# Lecture Notes: Reworking a Nanobody Against a Four-Helix Bundle

The target is a bacterial four-helix bundle protein.

Target sequence: MATESPCTTQPCINRLVRKCSVRAARIRFLPRAFPAYRWGVSAYEDLDAFKACHELTLAVHRVAEKLEERDTTLSGYLWAAALCASSRIARGSGFRNRRMFAACVDRTLAALAEISYYLEMGYAMGLISKEERQELESLGGRALFYSMKLVMSLAGGSPNEPA

Starting nanobody sequence: EVQLQESGGGLVQAGGSLRLSCAASGSISSINFAGWYRQAPGKQREVVAVISSGGDTGYVDSVKGRFTISRDNAKNTVYLQMNSLKPEDTAVYYCNVKSFRNPPISEWGKGTLVTVSS

Structure prediction before any mutation:
């Protein structure tokens, strides 16, 4: 069974960066990201957890762009983990079952841990500045908080209600 | 690792107040998430209040307006001010913390018992 998700250790770590469409997503030189209004997914876009993860993802992208010339592998892993943090919330919101949604947000939490590791590695190797690490860790902390809050809301709320 | 110590529980009459403390020690990075939870006899543990490093908070509906979560970063301590206590607030109260950098193992301490008499 192919695991093409950017959150899995298989697809995103190797050439599977292509599977997550990282090459297409690298088009930071294209017009800004499209609003999600065309799909009617405004529900997850209104979640504080998604907003915080999305902000982190965009900030990671800026750092990953600069990192790519120095270490393509670390850049790819970092960017893929950042995409995973946001995309799992979006995916989870598509389930009608609150427990399935919460399980997807657990993947967001796992991706946040990976991002933290990659930032630590990049800093230790002199590839990411202290200031960049501090900024991304601040955004990561917010993403962590709201993702934890979302998981708890989904576990304690009425069945079939979004957080 | 991070070690947590809850304190401040006790016996109090309905309408009274208590202030719980959760001191975090050990290998501490920034606490990005801290929460108070409670478990009444025969019930599942439930979240009561949460606070971010930046001071954003969340409360379960049954305690809004009565409980206030706060933190003192210099002391690495999280507080729960509980006012207008009701018998249904009787529970063992636990804290838990999370950090983006060096995420800790999720472990529960022994908690602190709060008993609210009629």
């Amino acid at each position: 069974m192919a695991t093409e998700s950017p959150c899995t250790t298989q697809p995103c770590i190797n050439r599977l960066v292509r599977k997550c469409s990282v090459r297409a997503a690298r088009i930071r030189f294209l017009p800004r990201a499209f609003p999600a209004y065309r799909w009617g997914v405004s529900a997850y876009e209104d979640l504080d957890a998604f907003k915080a993860c999305h902000e982190l993802t965009l900030a990671v992208h800026r750092v990953a762009e600069k990192l790519e010339e120095r270490d393509t592998t670390l850049s790819g892993y970092l960017w893929a983990a950042a995409l995973c943090a946001s995309s799992r919330i979006a995916r989870g919101s598509g389930f009608r079952n609150r427990r399935m949604f919460a399980a997807c947000v657990d993947r967001t939490l796992a991706a946040l841990a990976e991002i933290s590791y990659y930032l630590e590695m990049g800093y230790a190797m002199g590839l990411i500045s202290k200031e960049e690490r501090q900024e991304l860790e601040s955004l990561g902390g917010r993403a962590l908080f709201y993702s934890m809050k979302l998981v708890m809301s989904l576990a304690g709320g009425s069945p079939n209600e979004p957080a | 690792e991070v070690q947590l110590q809850e304190s401040g529980g006790g016996l109090v009459q309905a309408g009274g107040s208590l202030r719980l403390s959760c001191a975090a020690s050990g290998s501490i990075s920034s606490i990005n998430f801290a929460g108070w939870y409670r478990q009444a006899p025969g019930k599942q543990r439930e979240v009561v209040a949460v606070i971010s490093s930046g001071g954003d908070t969340g409360y379960v509906d049954s305690v809004k307006g009565r409980f206030t979560i706060s933190r003192d970063n210099a002391k690495n301590t999280v507080y729960l001010q509980m006012n207008s206590l009701k018998p249904e607030d009787t529970a063992v109260y636990y804290c838990n913390v999370k950090s983006f950098r060096n995420p800790p193992i999720s472990e529960w301490g022994k908690g602190t018992l709060v008993t609210v008499s009629s």

Every structure and every binding outcome in these notes is a computer prediction, not a laboratory measurement.

## S52W

The first parent is the starting nanobody itself. Its residues are counted straight along the chain, and Ser52 lies in CDR2, where its small side chain sits against the target's Phe145. The mutation replaces it with tryptophan, the largest side chain available.

Compared with the parent, S52W is predicted to reduce affinity for the target by a large margin, so the parent is unchanged. The model finds no placement of the mutant that it trusts, so there are no new contacts to read. A likely reason is size: the space that serine fills beside Phe145 may not admit a bulky double ring.

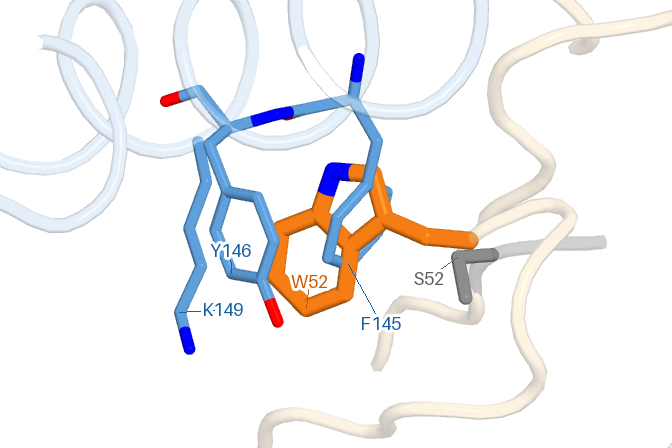
S52W modelled onto the parent's pose, with the old side chain in gray, the new one in orange, and the target's Phe145, Tyr146 and Lys149 in blue. Only one of the repeated predictions is pictured each time, with dashes for its possible hydrogen bonds; a bond that most other predictions lack is treated as absent in the text.

## K98L

Lys98 is in CDR3, and in the parent it lies against the target's Met148. The mutation to leucine removes the positive charge and shortens the side chain, but keeps it greasy.

In the K98L mutant, the predicted bond with the target is about as strong as in the parent, and the mutation is not carried forward. Leu98 now only grazes Met148, while the binder's Phe33 picks up a contact with the target's Leu144. Perhaps the one change offsets the other. At the least, the lysine's charge does not appear essential here.

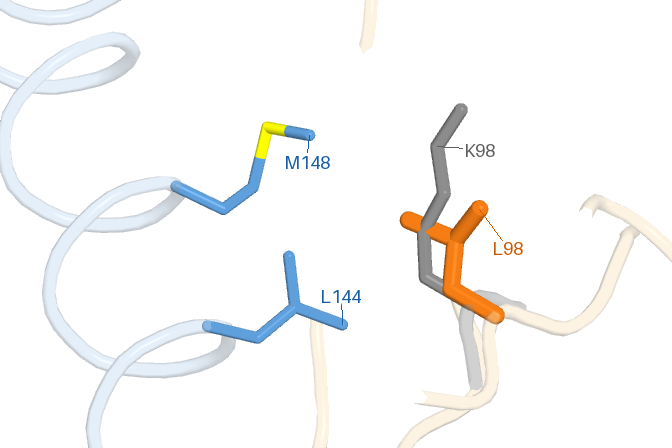
The K98L mutation, shown with the target's Leu144 and Met148.

## I51L and D56Q

This mutant changes two CDR2 residues. Ile51 makes only light contact with the target's Phe145. Asp56 does more: it rests against Phe145 and hydrogen-bonds with the target's Tyr146. Leucine is a close relative of isoleucine, whereas glutamine keeps the polarity of aspartate but loses its negative charge.

With I51L and D56Q under evaluation together, the result is predicted to be a far looser binder of the target than the parent, which stays in place. No reliable pose emerges for either new residue. Loss of the acid at position 56 is a plausible cause, since it has the richer contacts, but the pair cannot be separated by this mutant.

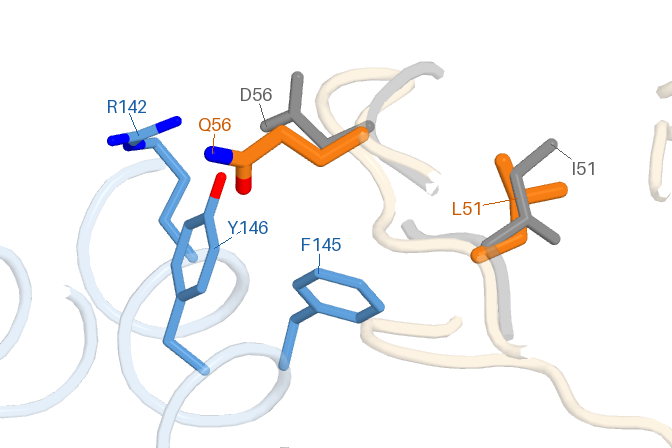
I51L and D56Q modelled onto the parent's pose, with the target's Arg142, Phe145 and Tyr146.

## P104F

Pro104 lies in CDR3 and has no lasting contact with the target in the parent. The mutation exchanges a rigid ring that constrains the backbone for a larger, flat aromatic one.

Compared with the parent, P104F is predicted to enhance affinity for the target. It is carried forward, and the new parent has Phe104. The new ring itself still has no steady contact with the target; the recorded gain is elsewhere, where the binder's Phe33 now meets Leu144. Relieving the proline's constraint may let the loop settle differently, but the contacts alone do not explain the improvement.

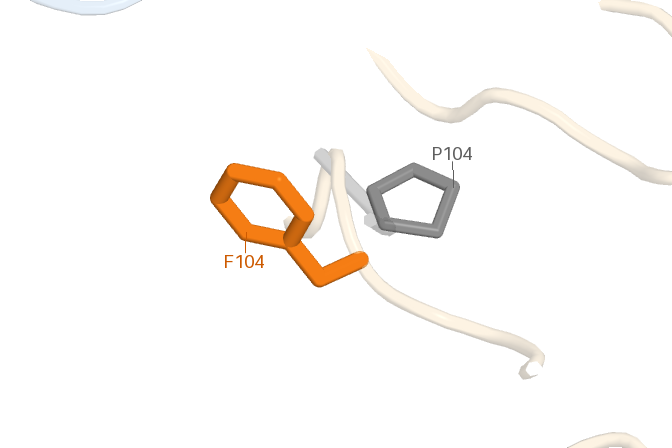
The P104F mutation in CDR3, with no target residue close enough to be drawn.

## S106N

Ser106, near the end of CDR3, does not touch the target steadily. Asparagine is also polar and uncharged, but larger.

In the S106N mutant, the bond with the target is predicted to be weaker than in the parent, so Ser106 remains. Asn106 makes no steady contact either, yet the neighborhood shifts. Lys98 reaches Met148, Pro103 reaches Ala113 and Phe104 reaches Leu109, while Phe33 leaves Leu144 and the backbone of Phe100 loses its hydrogen bond to the target's Ser116. The losses at Phe100 and Phe33 may outweigh the gains.

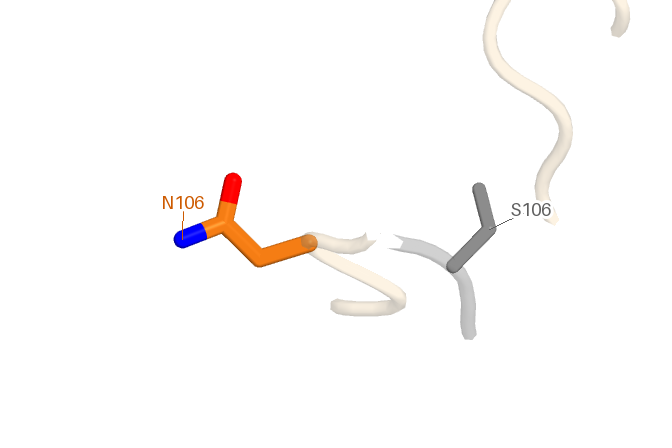
The S106N mutation, with the old binder laid onto the new pose and no target residue close enough to be drawn.

## S52M

Position 52 in CDR2 returns, this time with methionine. The parent's Ser52 still sits against the target's Phe145. Methionine is long, flexible and hydrophobic.

When S52M is evaluated, the mutant is predicted to be a looser binder of the target than the parent, and serine stays. Met52 touches Arg142 as well as Phe145, and the binder's Arg101 now lies against the target's Arg133. More contact, then, does not bring a better prediction. As with tryptophan, the extra bulk may be the problem.

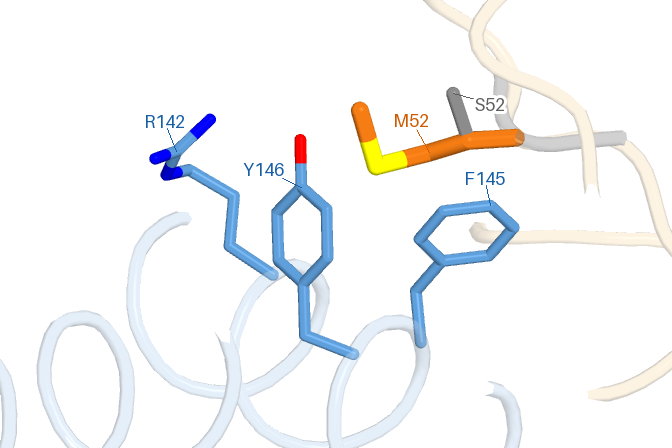
The S52M mutation, shown with the target's Arg142, Phe145 and Tyr146.

## F33G and F100H

Two aromatic residues change at once. Phe33, in CDR1, rests on the target's Leu144, Phe145 and Met148. Phe100, in CDR3, lies among Leu112, Ile115, Ser116, Glu137 and Gly140, and its backbone hydrogen-bonds to Ser116. Glycine has no side chain to offer, and histidine is smaller and more polar than phenylalanine.

Compared with the parent, F33G together with F100H is predicted to reduce affinity for the target severely, and neither is kept. The model reaches no dependable pose. Losing hydrophobic surface at both sites is a reasonable explanation, though the share of each mutation is unknown.

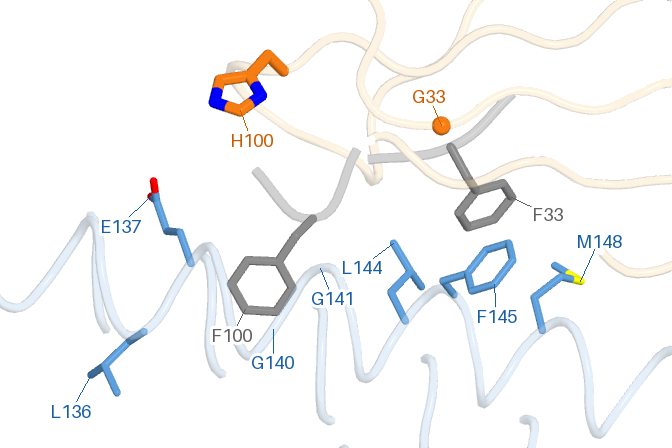
F33G and F100H modelled onto the parent's pose, with the target's Leu136, Glu137, Gly140, Gly141, Leu144, Phe145 and Met148.

## T57Y

Thr57 belongs to CDR2. Its backbone, not its side chain, hydrogen-bonds to the target's Lys149. Tyrosine puts a large aromatic ring on that same stretch of backbone.

In the T57Y mutant, the predicted bond with the target is weaker than in the parent, and Thr57 is retained. Tyr57 has only slight contact with Lys149, and the backbone hydrogen bond is no longer seen. The bigger side chain may push the strand out of position.

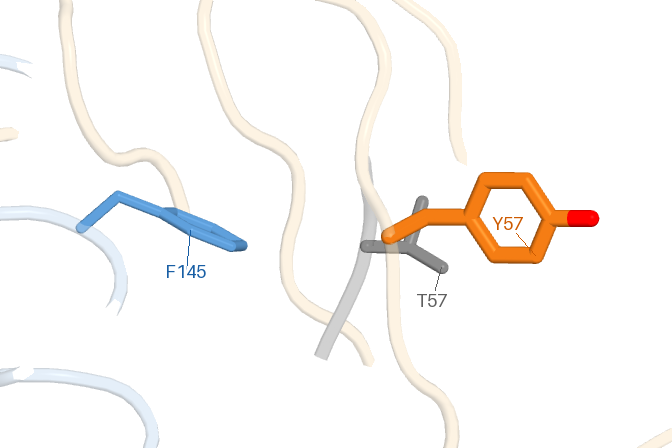
The T57Y mutation, shown with the target's Phe145.

## F33Y

Phe33 in CDR1 touches the target's Leu144, Phe145 and Met148. Tyrosine keeps the aromatic ring and adds one hydroxyl group.

With F33Y under evaluation, the mutant is predicted to be a tighter binder of the target than the parent. The new parent therefore carries Tyr33 as well as Phe104. Tyr33 stays against Phe145 and Met148 but gives up Leu144, while the binder's Lys98 gains Met148. No new hydrogen bond from the hydroxyl is seen, so the contacts do not fully account for the gain; a ring that can also tolerate water may simply suit this spot.

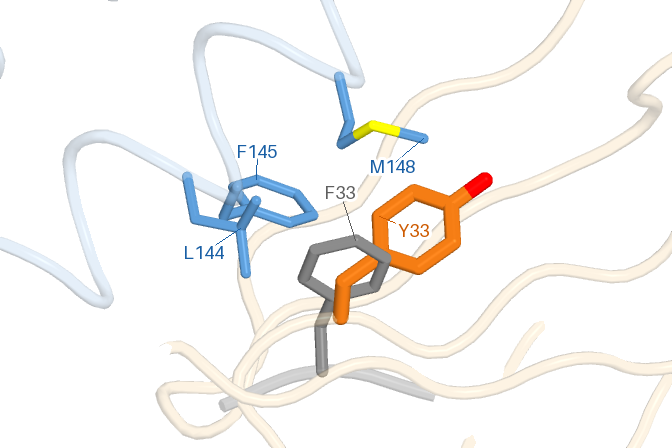
The F33Y mutation, shown with the target's Leu144, Phe145 and Met148.

## G58W and F100Q

Gly58 in CDR2 brushes the target's Lys149 and Met152. Phe100 in CDR3 sits amid Leu112, Ile115, Ser116, Leu119, Glu137, Gly140 and Gly141, with its backbone hydrogen-bonded to Ser116. The mutations bring in a very large side chain at 58 and a polar one at 100.

Compared with the parent, the G58W and F100Q pair is predicted to reduce affinity for the target greatly, and the parent stands. The binder adopts a different pose: Trp58 lies against Ser138, Gly141, Arg142 and Phe145, and Gln100 hydrogen-bonds with Glu120. A polar side chain probably replaces phenylalanine poorly in a largely hydrophobic site, but Trp58 may share the blame.

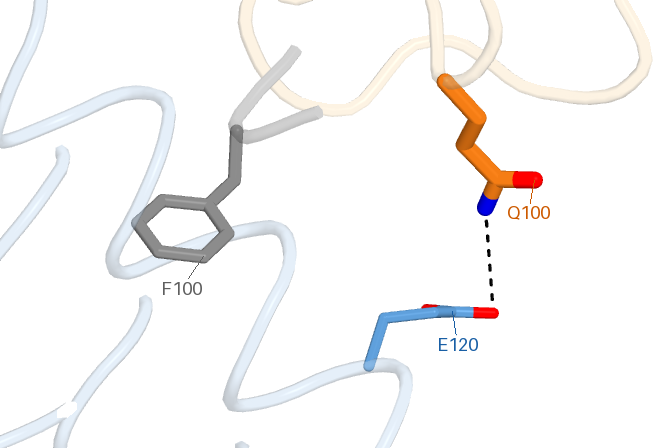
The F100Q mutation, with the old binder laid onto the new pose and the target's Glu120 shown.

## Y33Q

Tyr33 now occupies the CDR1 site, against the target's Phe145 and Met148. Glutamine is polar and flexible, with no ring.

In the Y33Q mutant, the bond with the target is predicted to be far weaker than in the parent, so tyrosine stays. Gln33 touches the same two residues, so a list of contacts cannot explain the drop. The likely difference is in their quality: glutamine lacks the broad aromatic face that both phenylalanine and tyrosine present.

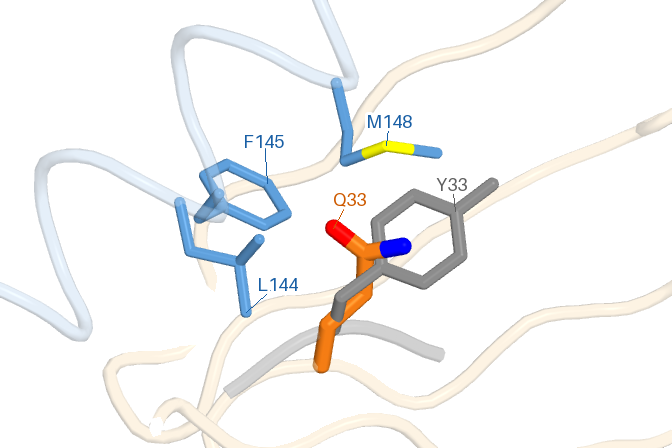
The Y33Q mutation, shown with the target's Leu144, Phe145 and Met148.

## N32D and P103G

Asn32 in CDR1 rests on the target's Gly141. Pro103 in CDR3 has no steady contact. Aspartate is nearly the shape of asparagine but negatively charged; glycine exchanges the stiffest residue for the most flexible.

With N32D and P103G evaluated together, the mutant is predicted to be a tighter binder of the target than the parent. Both are carried forward, joining Tyr33 and Phe104. Asp32 keeps Gly141, and Gly103 lightly meets Ser116 and Glu120. Lys98 gains Leu144, Phe104 gains Leu112 and Ala113, and the binder's Arg101 no longer sits near the like-charged Arg133. A freer loop could explain the new CDR3 contacts, but the two mutations are not tested apart.

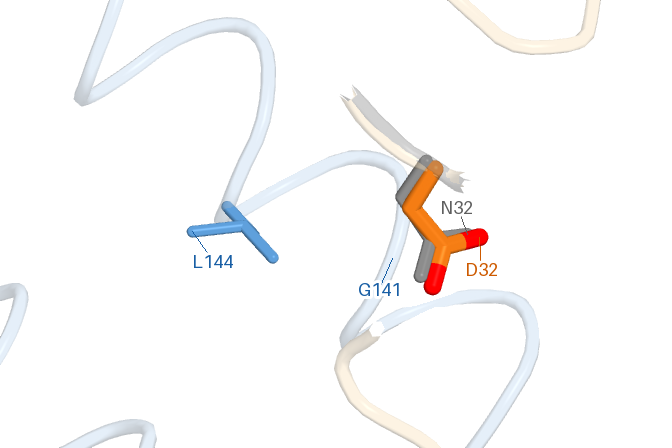
The N32D mutation, shown with the target's Gly141 and Leu144.

## Y33I and Y59V

Tyr33 lies against the target's Phe145 and Met148, while Tyr59 in CDR2 just reaches Met152. Both aromatic residues become branched aliphatic ones.

Compared with the parent, Y33I with Y59V is predicted to reduce affinity for the target, and neither is adopted. Ile33 touches Leu144, Phe145 and Met148, Val59 still skims Met152, and the binder's Asn102 gains a hydrogen bond with Arg133. The contacts look no poorer, so they do not explain the result. Loss of the ring at 33 is one candidate.

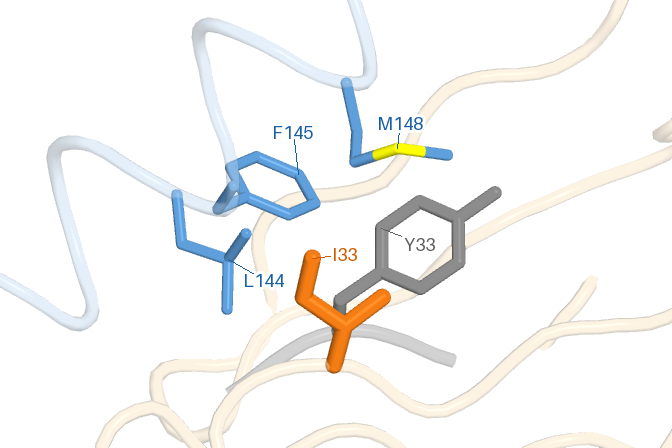
The Y33I mutation, shown with the target's Leu144, Phe145 and Met148.

## Y33P and S99M

Here Tyr33, with its contacts to the target's Phe145 and Met148, becomes proline. Ser99 in CDR3, which makes slight contact with Leu144, becomes methionine.

In the mutant with Y33P and S99M, the bond with the target is predicted to be far weaker than in the parent, which is kept. Pro33 meets Leu144, Phe145 and Met148, but Met99 has no steady contact. The binder's Phe100 loses Leu119 and its backbone hydrogen bond to Ser116, and Arg101 again sits near Arg133, positive beside positive. This disturbance in CDR3 fits the drop, whichever mutation causes it.

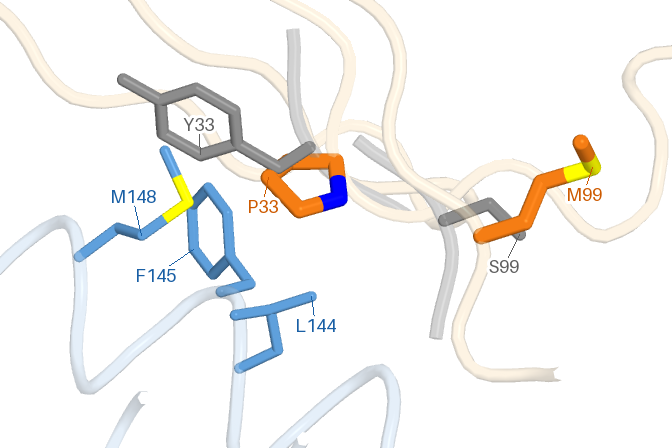
The Y33P and S99M mutations, shown with the target's Leu144, Phe145 and Met148.

## D56K

Asp56 in CDR2 sits against the target's Phe145 and hydrogen-bonds with Tyr146. Lysine is longer and reverses the charge.

With D56K under evaluation, the mutant is predicted to be a much looser binder of the target than the parent, and the aspartate stays. No trustworthy pose is found. The reversed charge is a likely cause, particularly as the target's own Lys149 is close to this loop.

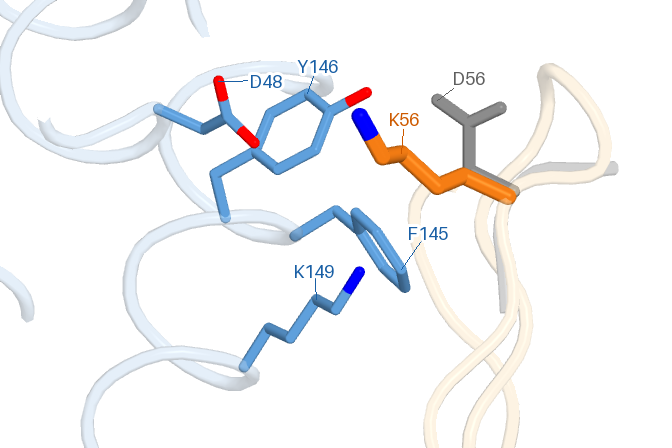
D56K modelled onto the parent's pose, with the target's Asp48, Phe145, Tyr146 and Lys149.

## S52T and T57D

Ser52 rests on the target's Phe145, and the backbone of Thr57 hydrogen-bonds to Lys149. Threonine adds one methyl group to serine; aspartate brings a negative charge to position 57.

Compared with the parent, S52T plus T57D is predicted to reduce affinity for the target drastically, so both original residues remain. The model again settles on no convincing pose. Even a little extra bulk at 52 may be unwelcome, but the contribution of T57D cannot be ruled out.

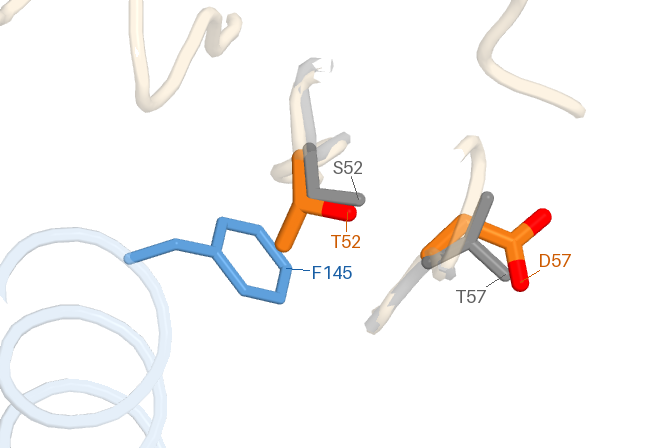
S52T and T57D modelled onto the parent's pose, with the target's Phe145.

## Y59K

Tyr59, at the edge of CDR2, has a faint contact with the target's Met152. Lysine replaces the ring with a flexible, charged chain.

In the Y59K mutant, the bond with the target is predicted to be about as strong as in the parent, and the mutation is not carried forward. Lys59 touches Met152 just as faintly. A residue that contributes so little contact can probably change without much effect.

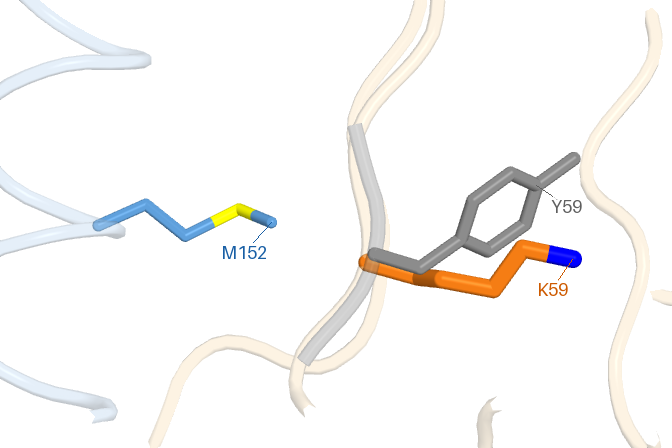
The Y59K mutation, shown with the target's Met152.

## G103N

Gly103 in CDR3 lightly meets the target's Ser116 and Glu120. Asparagine adds a polar side chain and reduces the backbone's freedom.

With G103N evaluated, the mutant is predicted to be a looser binder of the target than the parent, and glycine stays. Asn103 gains a firmer contact with Glu120, so the contacts do not explain the loss. The loop may need glycine's flexibility or small size.

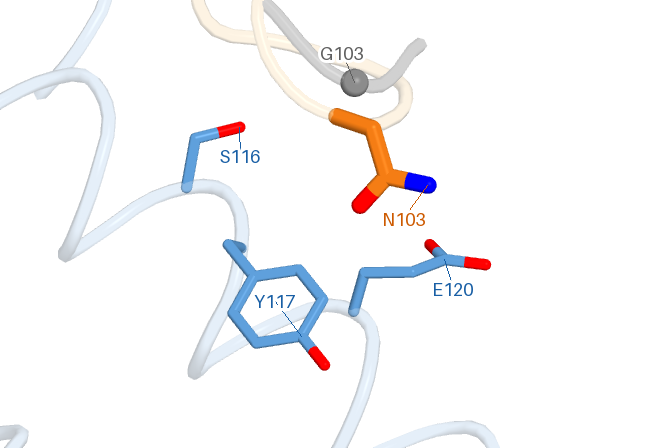
The G103N mutation, shown with the target's Ser116, Tyr117 and Glu120.

## The Best Design and What This Target Wants

The best design overall carries N32D, F33Y, P103G and P104F, and is predicted to bind far more strongly than the starting nanobody.

Final nanobody sequence: EVQLQESGGGLVQAGGSLRLSCAASGSISSIDYAGWYRQAPGKQREVVAVISSGGDTGYVDSVKGRFTISRDNAKNTVYLQMNSLKPEDTAVYYCNVKSFRNGFISEWGKGTLVTVSS

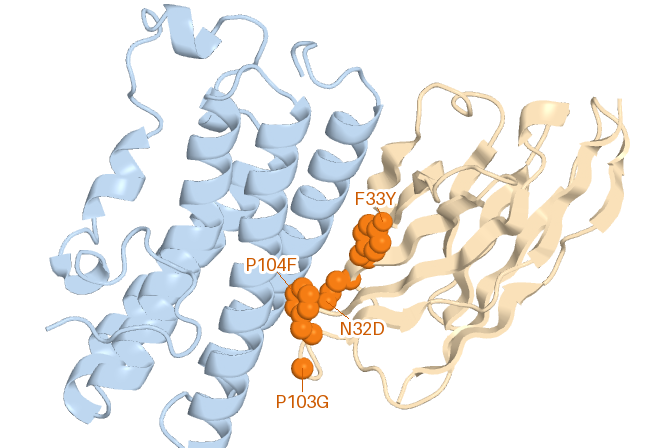
The whole final complex, with the target in pale blue, the binder in pale orange, and the side chains that differ from the start as orange spheres.

The predictions favor a binder that offers hydrophobic and aromatic side chains to the target's helices, supported by a compact, well-placed CDR2.

In CDR3, Phe100 has the widest set of contacts, among Leu112, Ile115, Ser116, Leu119, Glu137 and Gly140. The predictions favor keeping it, though histidine and glutamine were each tried only alongside another mutation. Phenylalanine is preferred to proline at 104, where the final model places it against Leu112, Ala113, Ser116 and Leu144. Glycine is preferred to asparagine at 103; its advantage over proline is less certain, because it arrived with N32D. Ser106 is better left alone despite having no steady contact.

In CDR1, position 33 calls for an aromatic ring against Phe145 and Met148, with tyrosine favored over phenylalanine. Glutamine alone does badly there, and the mutants with glycine, isoleucine or proline also fall short, though each carried a second change.

In CDR2, position 52 wants a small side chain beside Phe145: tryptophan and methionine both do worse, and threonine fails in a pair. Position 56 favors aspartate, with its hydrogen bond to Tyr146, and lysine is best avoided. At 57, threonine is preferred to tyrosine, and the backbone bond to Lys149 seems worth protecting.

Positions 98 and 59 look more forgiving, at least toward the leucine and lysine tried there. The broader lesson is that counting contacts is not enough: several mutants gain them and are still predicted to bind less well.